A glutamate on a helix of the target, a bacterial HNH endonuclease, stands out in this site: the starting nanobody meets it with a salt bridge, a hydrogen bond and an aromatic ring.

Target sequence: MNNTNFCPLCKRPLPEKPSKHHLIPRTFKGKDVVLLHRVCHRQIHATFTERELLNYYNTIEHILESENIQKFLKWIKDKPPDFHVRTRNTSVKKNKG

Starting nanobody: QVQLVESGGGLVQPGGSLRLSCAASGFSLEFFTMGWFRQDPGKEREFVAALFGLTGETAYADSVKGRFTISRDNAKNTLYLQMNNPKPEDTAVYYCARSYLFRSFSSPENYNYWGQGTQVTVSS

The structures are predicted, and every outcome is computed from their interfaces rather than measured. Residues are numbered sequentially along each chain, not by an antibody scheme.

That glutamate is target Glu61, and its partners are Arg98, Asn112 and Tyr100 in the binder's CDR3. CDR1 lies against helical target residues from Leu64 to Lys74, while CDR2 spans target Leu73 and Lys77 and a loop bearing Cys10 and Lys11. Each round mutates the running best, initially the starting nanobody, and its mutations are kept only if the variant ranks higher.

## Round 1

S28N+F32Y scores below the starting design. Binder Ser28 only grazes target Gln70, whereas Phe32 rests on target Leu64, where an added hydroxyl may be costly to bury. The variant cannot be placed reliably, so its new contacts are unknown.

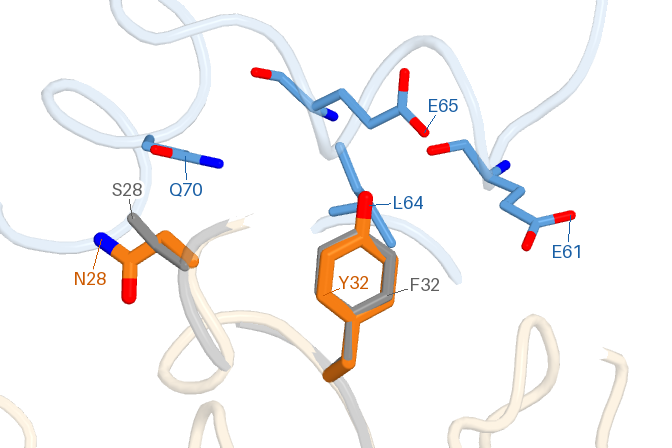
S28N+F32Y laid onto the earlier pose, with old side chains gray, new ones orange, and target Glu61, Leu64, Glu65 and Gln70 blue. Throughout, dashed lines are the polar contacts of just the one model drawn; the text counts only contacts that most of the models share.

## Round 2

F31Y+L54I is predicted to be deleterious. Binder Phe31 lies against target Gln70, Leu73 and Lys74, and Leu54 against target Cys10, Leu73 and Lys77. Even these conservative changes leave the pose uncertain, suggesting a close fit around target Leu73.

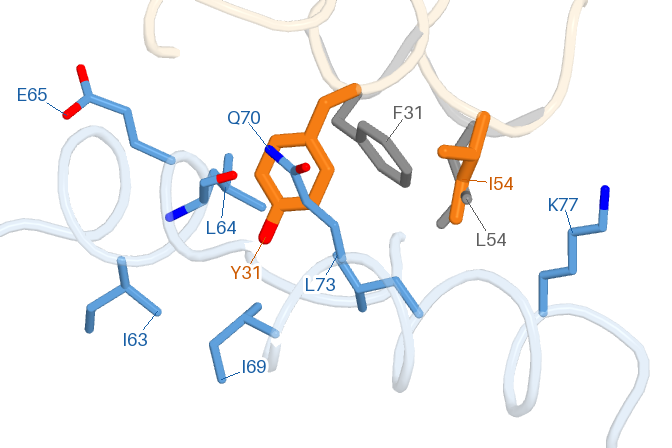
F31Y+L54I overlaid on the earlier pose near target Gln70, Leu73 and Lys77.

## Round 3

F32Y+L54A ranks lower and yields no dependable pose. Alanine probably cannot span target Cys10 and Leu73 as binder Leu54 does, though the hydroxyl introduced near target Leu64 could also be responsible.

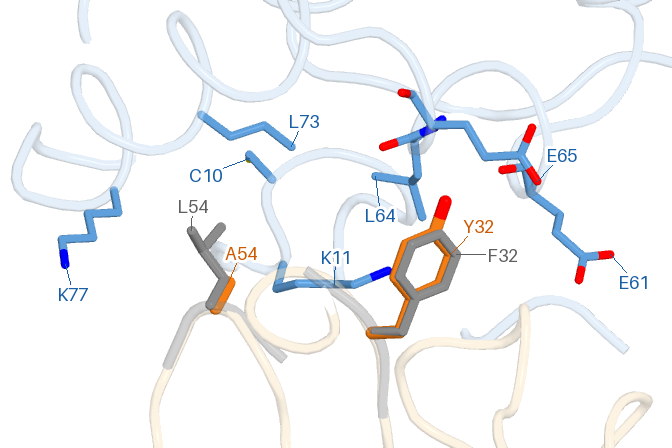
F32Y+L54A on the earlier pose, with target Cys10, Leu64 and Leu73.

## Round 4

F31L+L54Q is predicted to impair binding. The binder gives up an aromatic ring and gains a polar amide beside target Leu73, plausibly weakening hydrophobic packing. No reliable placement is available to confirm this.

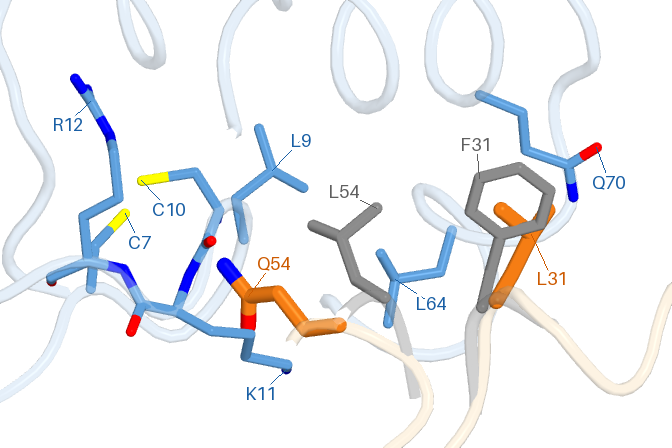
F31L+L54Q superimposed on the earlier pose near target Cys10, Lys11 and Gln70.

## Round 5

The E30F+R103E variant is expected to be a weaker binder, and its pose is unresolved. Phenylalanine cannot keep binder Glu30's salt bridge to target Lys74, while R103E reverses the charge of a side chain lying against target Phe6. Either change could matter.

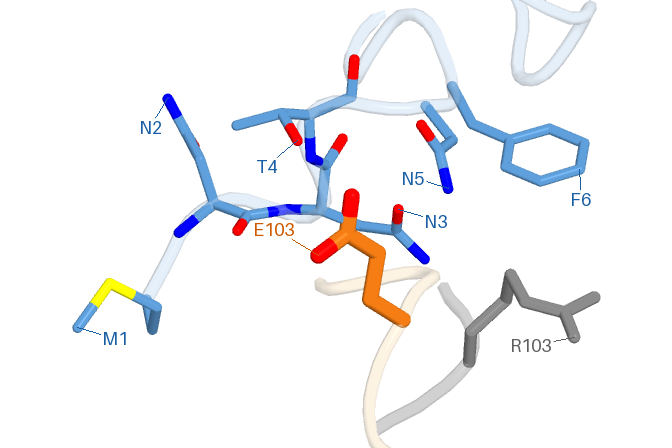
R103E on the earlier pose beside target Met1 through Phe6.

## Round 6

F52I+N112R scores above the starting design and becomes the running best. Binder Asn112's hydrogen bond to target Glu61 gives way to an arginine that both lies against the glutamate and forms a salt bridge with it. This charge pairing is the likelier explanation, since binder position 52 has no stable contact before or after, but the mutations are not tested separately.

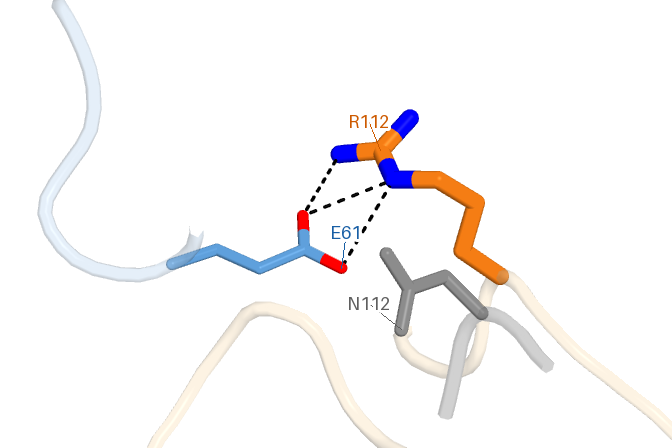
N112R beside target Glu61.

## Round 7

L54G+F102L ranks far lower than the new running best, with no trustworthy pose. Binder Leu54 and Phe102 both touch target Lys11, and Phe102 also covers target Phe6, Cys7 and Pro8. Removing one side chain and shrinking the other probably strips packing from this loop.

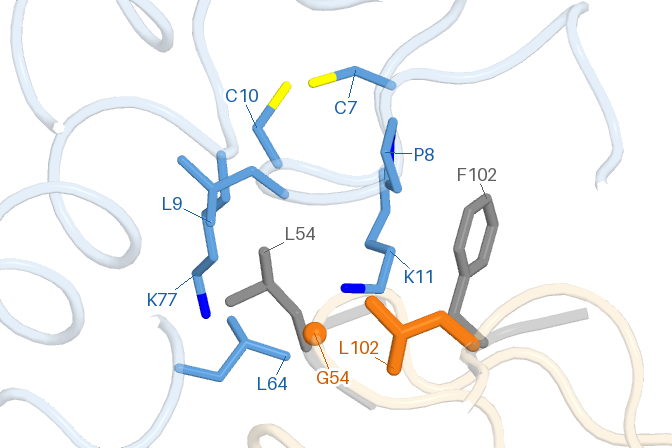
L54G+F102L overlaid on the earlier pose near target Pro8, Cys10 and Lys11.

## Round 8

L54F+Y113F is predicted to be strongly deleterious. A ring may be too bulky for binder Leu54's place between target Cys10 and Leu73, whereas binder Tyr113 only brushes target Glu61. The variant's placement is too uncertain to check this.

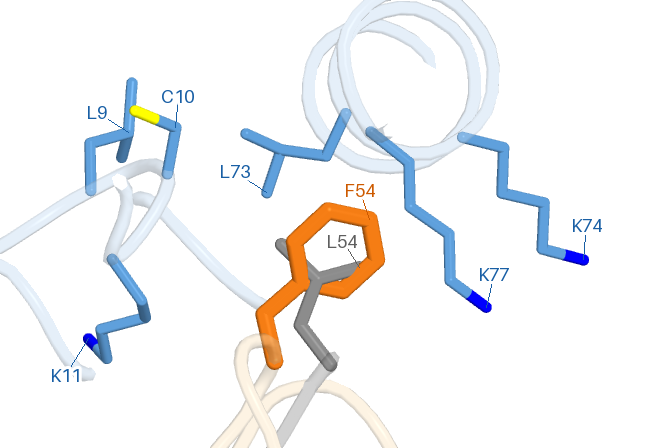
L54F among target Cys10, Lys11, Leu73 and Lys77.

## Round 9

F32L+L54F scores far below the running best and has no settled pose. Binder Phe32 spreads over target Glu61, Leu64 and Glu65, a surface that leucine may cover poorly. The possible crowding at binder position 54 also recurs.

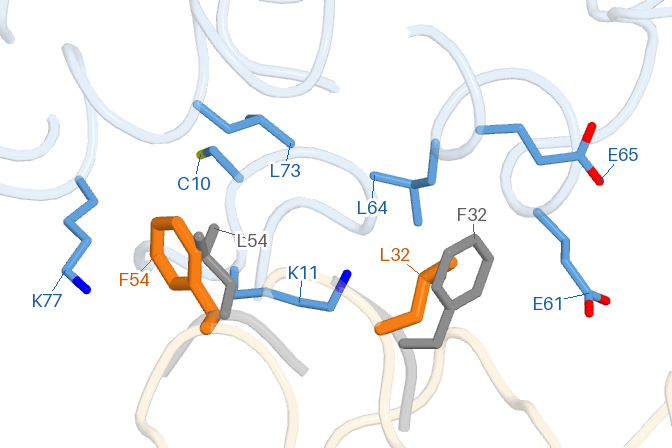
F32L+L54F with target Cys10, Glu61, Leu64 and Leu73.

## Round 10

R98L+S104D is predicted to impair binding severely, and no reliable pose emerges. Leucine cannot reproduce binder Arg98's salt bridges to target Glu61 and Glu65. Binder Ser104 has no lasting contact to lose, so suspicion falls on the missing positive charge.

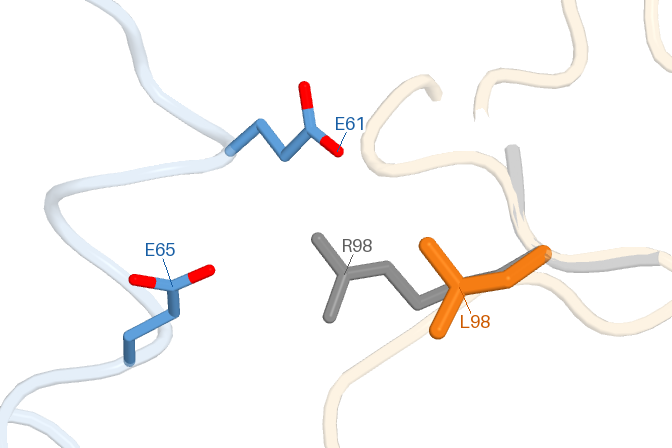
R98L on the earlier pose, facing target Glu61 and Glu65.

## Round 11

R103W+S104G ranks far lower, with an uncertain pose. The contacts do not explain this: binder Arg103 only skims target Asn3, and Ser104 holds nothing steadily. A change in CDR3 shape or flexibility is possible.

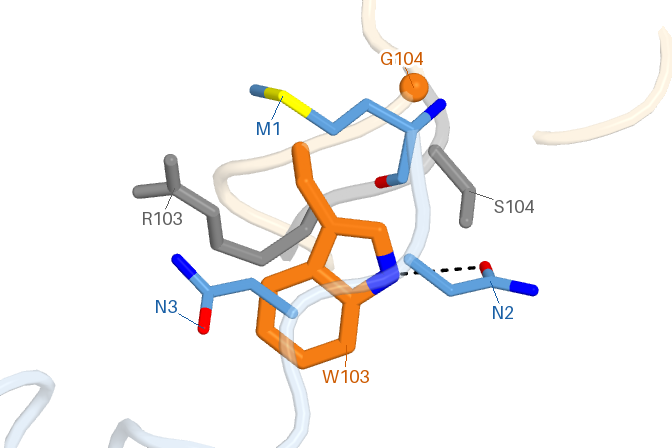
R103W+S104G near target Met1, Asn2 and Asn3.

## Round 12

With E30D+R98I, the nanobody is expected to be a much weaker binder and cannot be confidently positioned. Aspartate keeps binder Glu30's charge but may fall short of target Lys74. Isoleucine removes a positive partner of target Glu61 and Glu65.

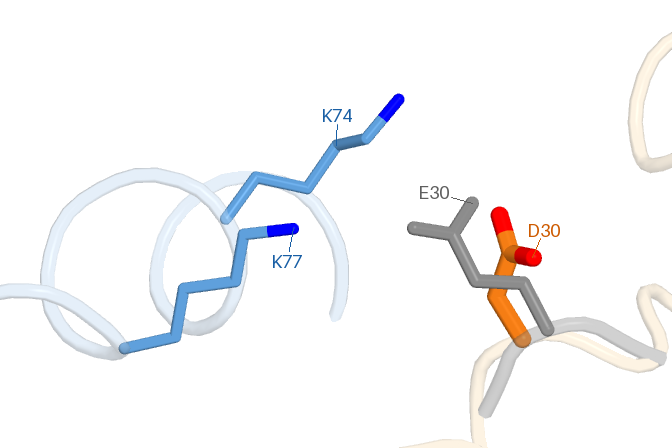
E30D laid onto the earlier pose near target Lys74 and Lys77.

## Round 13

S99E+S104D scores far above the running best and replaces it. Where binder Ser99 only grazes target Glu61, Glu99 forms a salt bridge with target Lys11. Binder Asp104 lightly touches target Met1 and Asn3.

Elsewhere, binder Ile52 now meets target Lys11, while target Asn3 gains packing from binder Phe102 and a backbone hydrogen bond with binder Arg103. Binder Leu54 leaves target Cys10, and Tyr100 leaves target Glu61. The new salt bridge is a plausible driver, though neither mutation is isolated. Asp104 is tolerated here, which further implicates R98L in round 10.

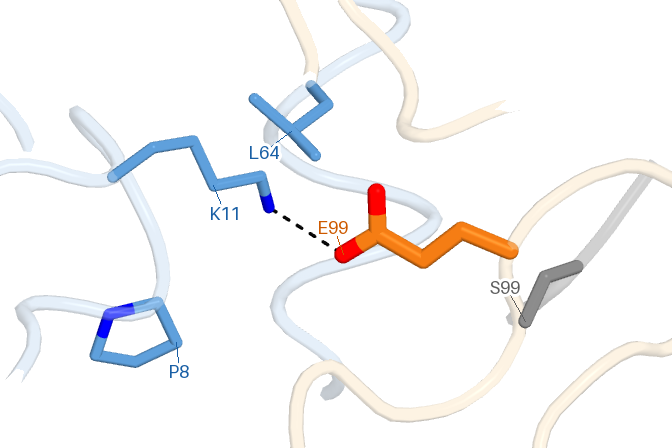
S99E with target Pro8, Lys11 and Leu64.

## Round 14

L54F+R98F is predicted to be highly deleterious and gives no dependable pose. It removes binder Arg98's salt bridges to target Glu61 and Glu65, and enlarges the residue set against target Leu73, Lys74 and Lys77. Aromatic bulk apparently cannot make up for lost charge or fit.

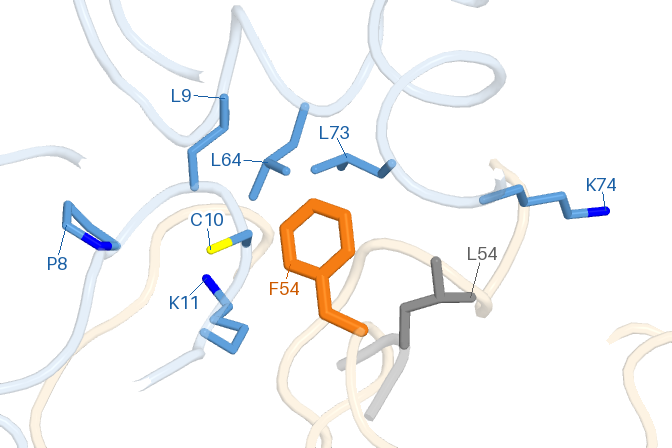
L54F superimposed on the earlier pose near target Cys10, Leu73 and Lys74.

## Round 15

E57S+F105L is predicted to improve binding and is carried forward. Binder Leu105 keeps the phenylalanine's packing against target Met1 and Asn3 and adds a backbone-to-backbone hydrogen bond with Met1, perhaps because a smaller side chain lets the chains approach. Binder Leu54 regains target Cys10, while Phe102 loses target Phe6 and Cys7. Binder position 57 has no stable contact in either form, but could contribute indirectly.

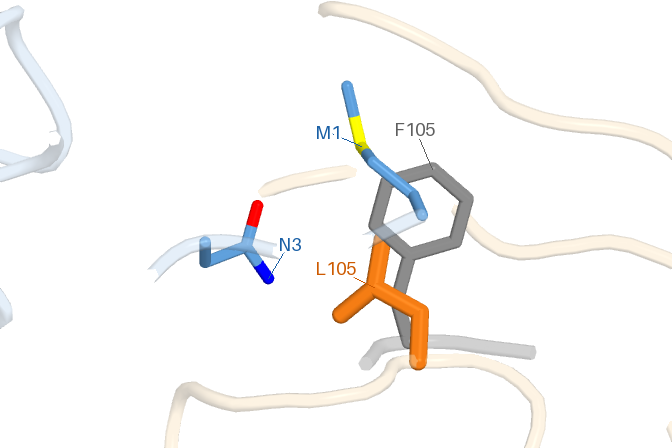
F105L beside target Met1 and Asn3.

## Round 16

E99D+D104L ranks lower. Binder Asp99, a methylene shorter than glutamate, loses the salt bridge to target Lys11 and only brushes target Glu61. Binder Thr55 also loses Lys11. New packing, by binder Leu104 against target Met1 and by Arg98 and Tyr100 against target Glu61, does not compensate, suggesting that reach matters as well as charge.

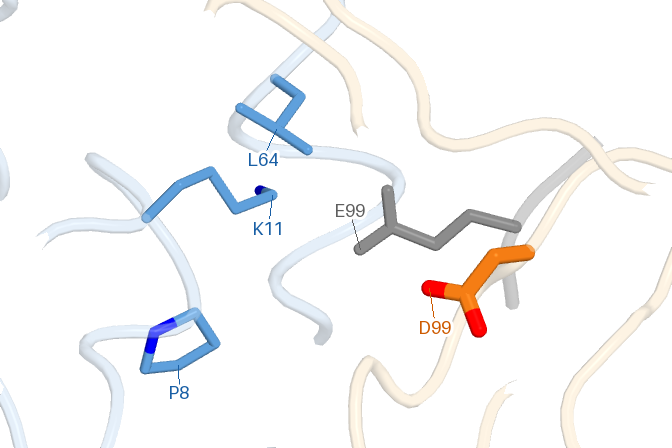
E99D with target Pro8, Lys11 and Leu64.

## Round 17

I52A+F102G scores far below the running best. Binder Ala52 still contacts target Met1 and Lys11, but Gly102 trades the ring's packing against target Asn3, Pro8 and Lys11 for glancing contact with Pro8 and Ile60. The lost ring is the likelier cause. The binder also seems to shift: its Thr55 meets target Arg12, its Tyr100 meets target Thr59 and the Glu61 backbone, and its Glu30 loses the salt bridge to target Lys74.

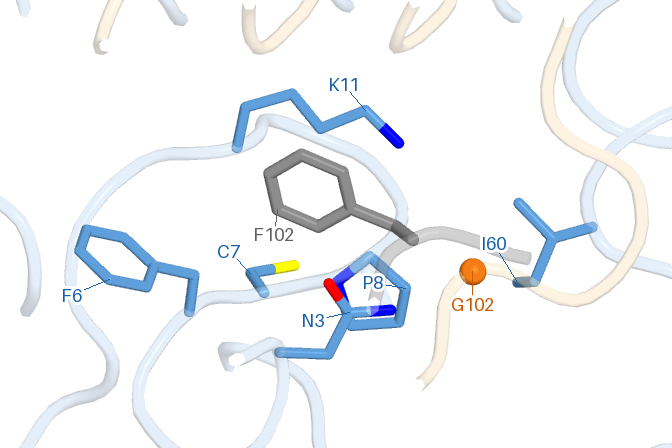
F102G near target Asn3, Pro8, Lys11 and Ile60.

## The final design

The best design overall comes from round 15. It carries F52I+E57S+S99E+S104D+F105L+N112R, ranks far higher than the start and has a confidently predicted interface.

Final sequence: QVQLVESGGGLVQPGGSLRLSCAASGFSLEFFTMGWFRQDPGKEREFVAALIGLTGSTAYADSVKGRFTISRDNAKNTLYLQMNNPKPEDTAVYYCAREYLFRDLSSPENYRYWGQGTQVTVSS

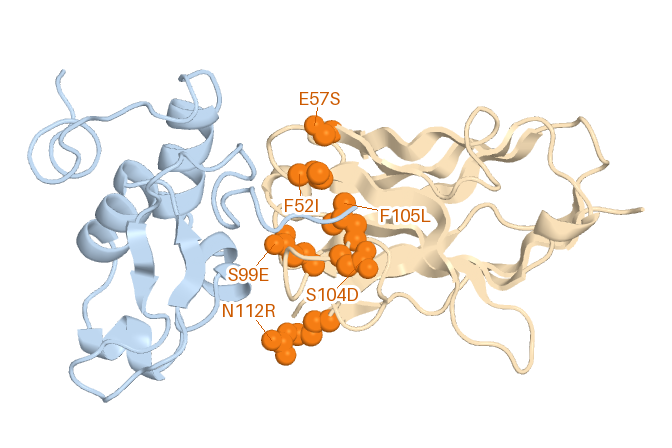
The final complex, with the target pale blue, the binder pale orange and side chains that differ from the start as orange spheres.

The predictions favor a binder that matches the site's charges with long side chains: Arg98 and Arg112 at target Glu61, with Arg98 also reaching Glu65, Glu99 at target Lys11, and Glu30 at target Lys74. They also favor hydrophobic packing, with aromatic binder Phe31 and Phe32 on the helical surface, Leu54 between target Cys10 and Leu73, Phe102 over target Pro8, and Ile52 and Leu105 at target Met1.

Because mutations come in pairs, the firmest warnings are the recurring ones: every variant that replaces binder Leu54, or swaps binder Arg98 for a hydrophobic residue, ranks lower. More tentatively, the predictions argue against shortening the binder's salt-bridging glutamates, adding hydroxyls to its Phe31 or Phe32, or removing its rings at positions 31, 32 and 102.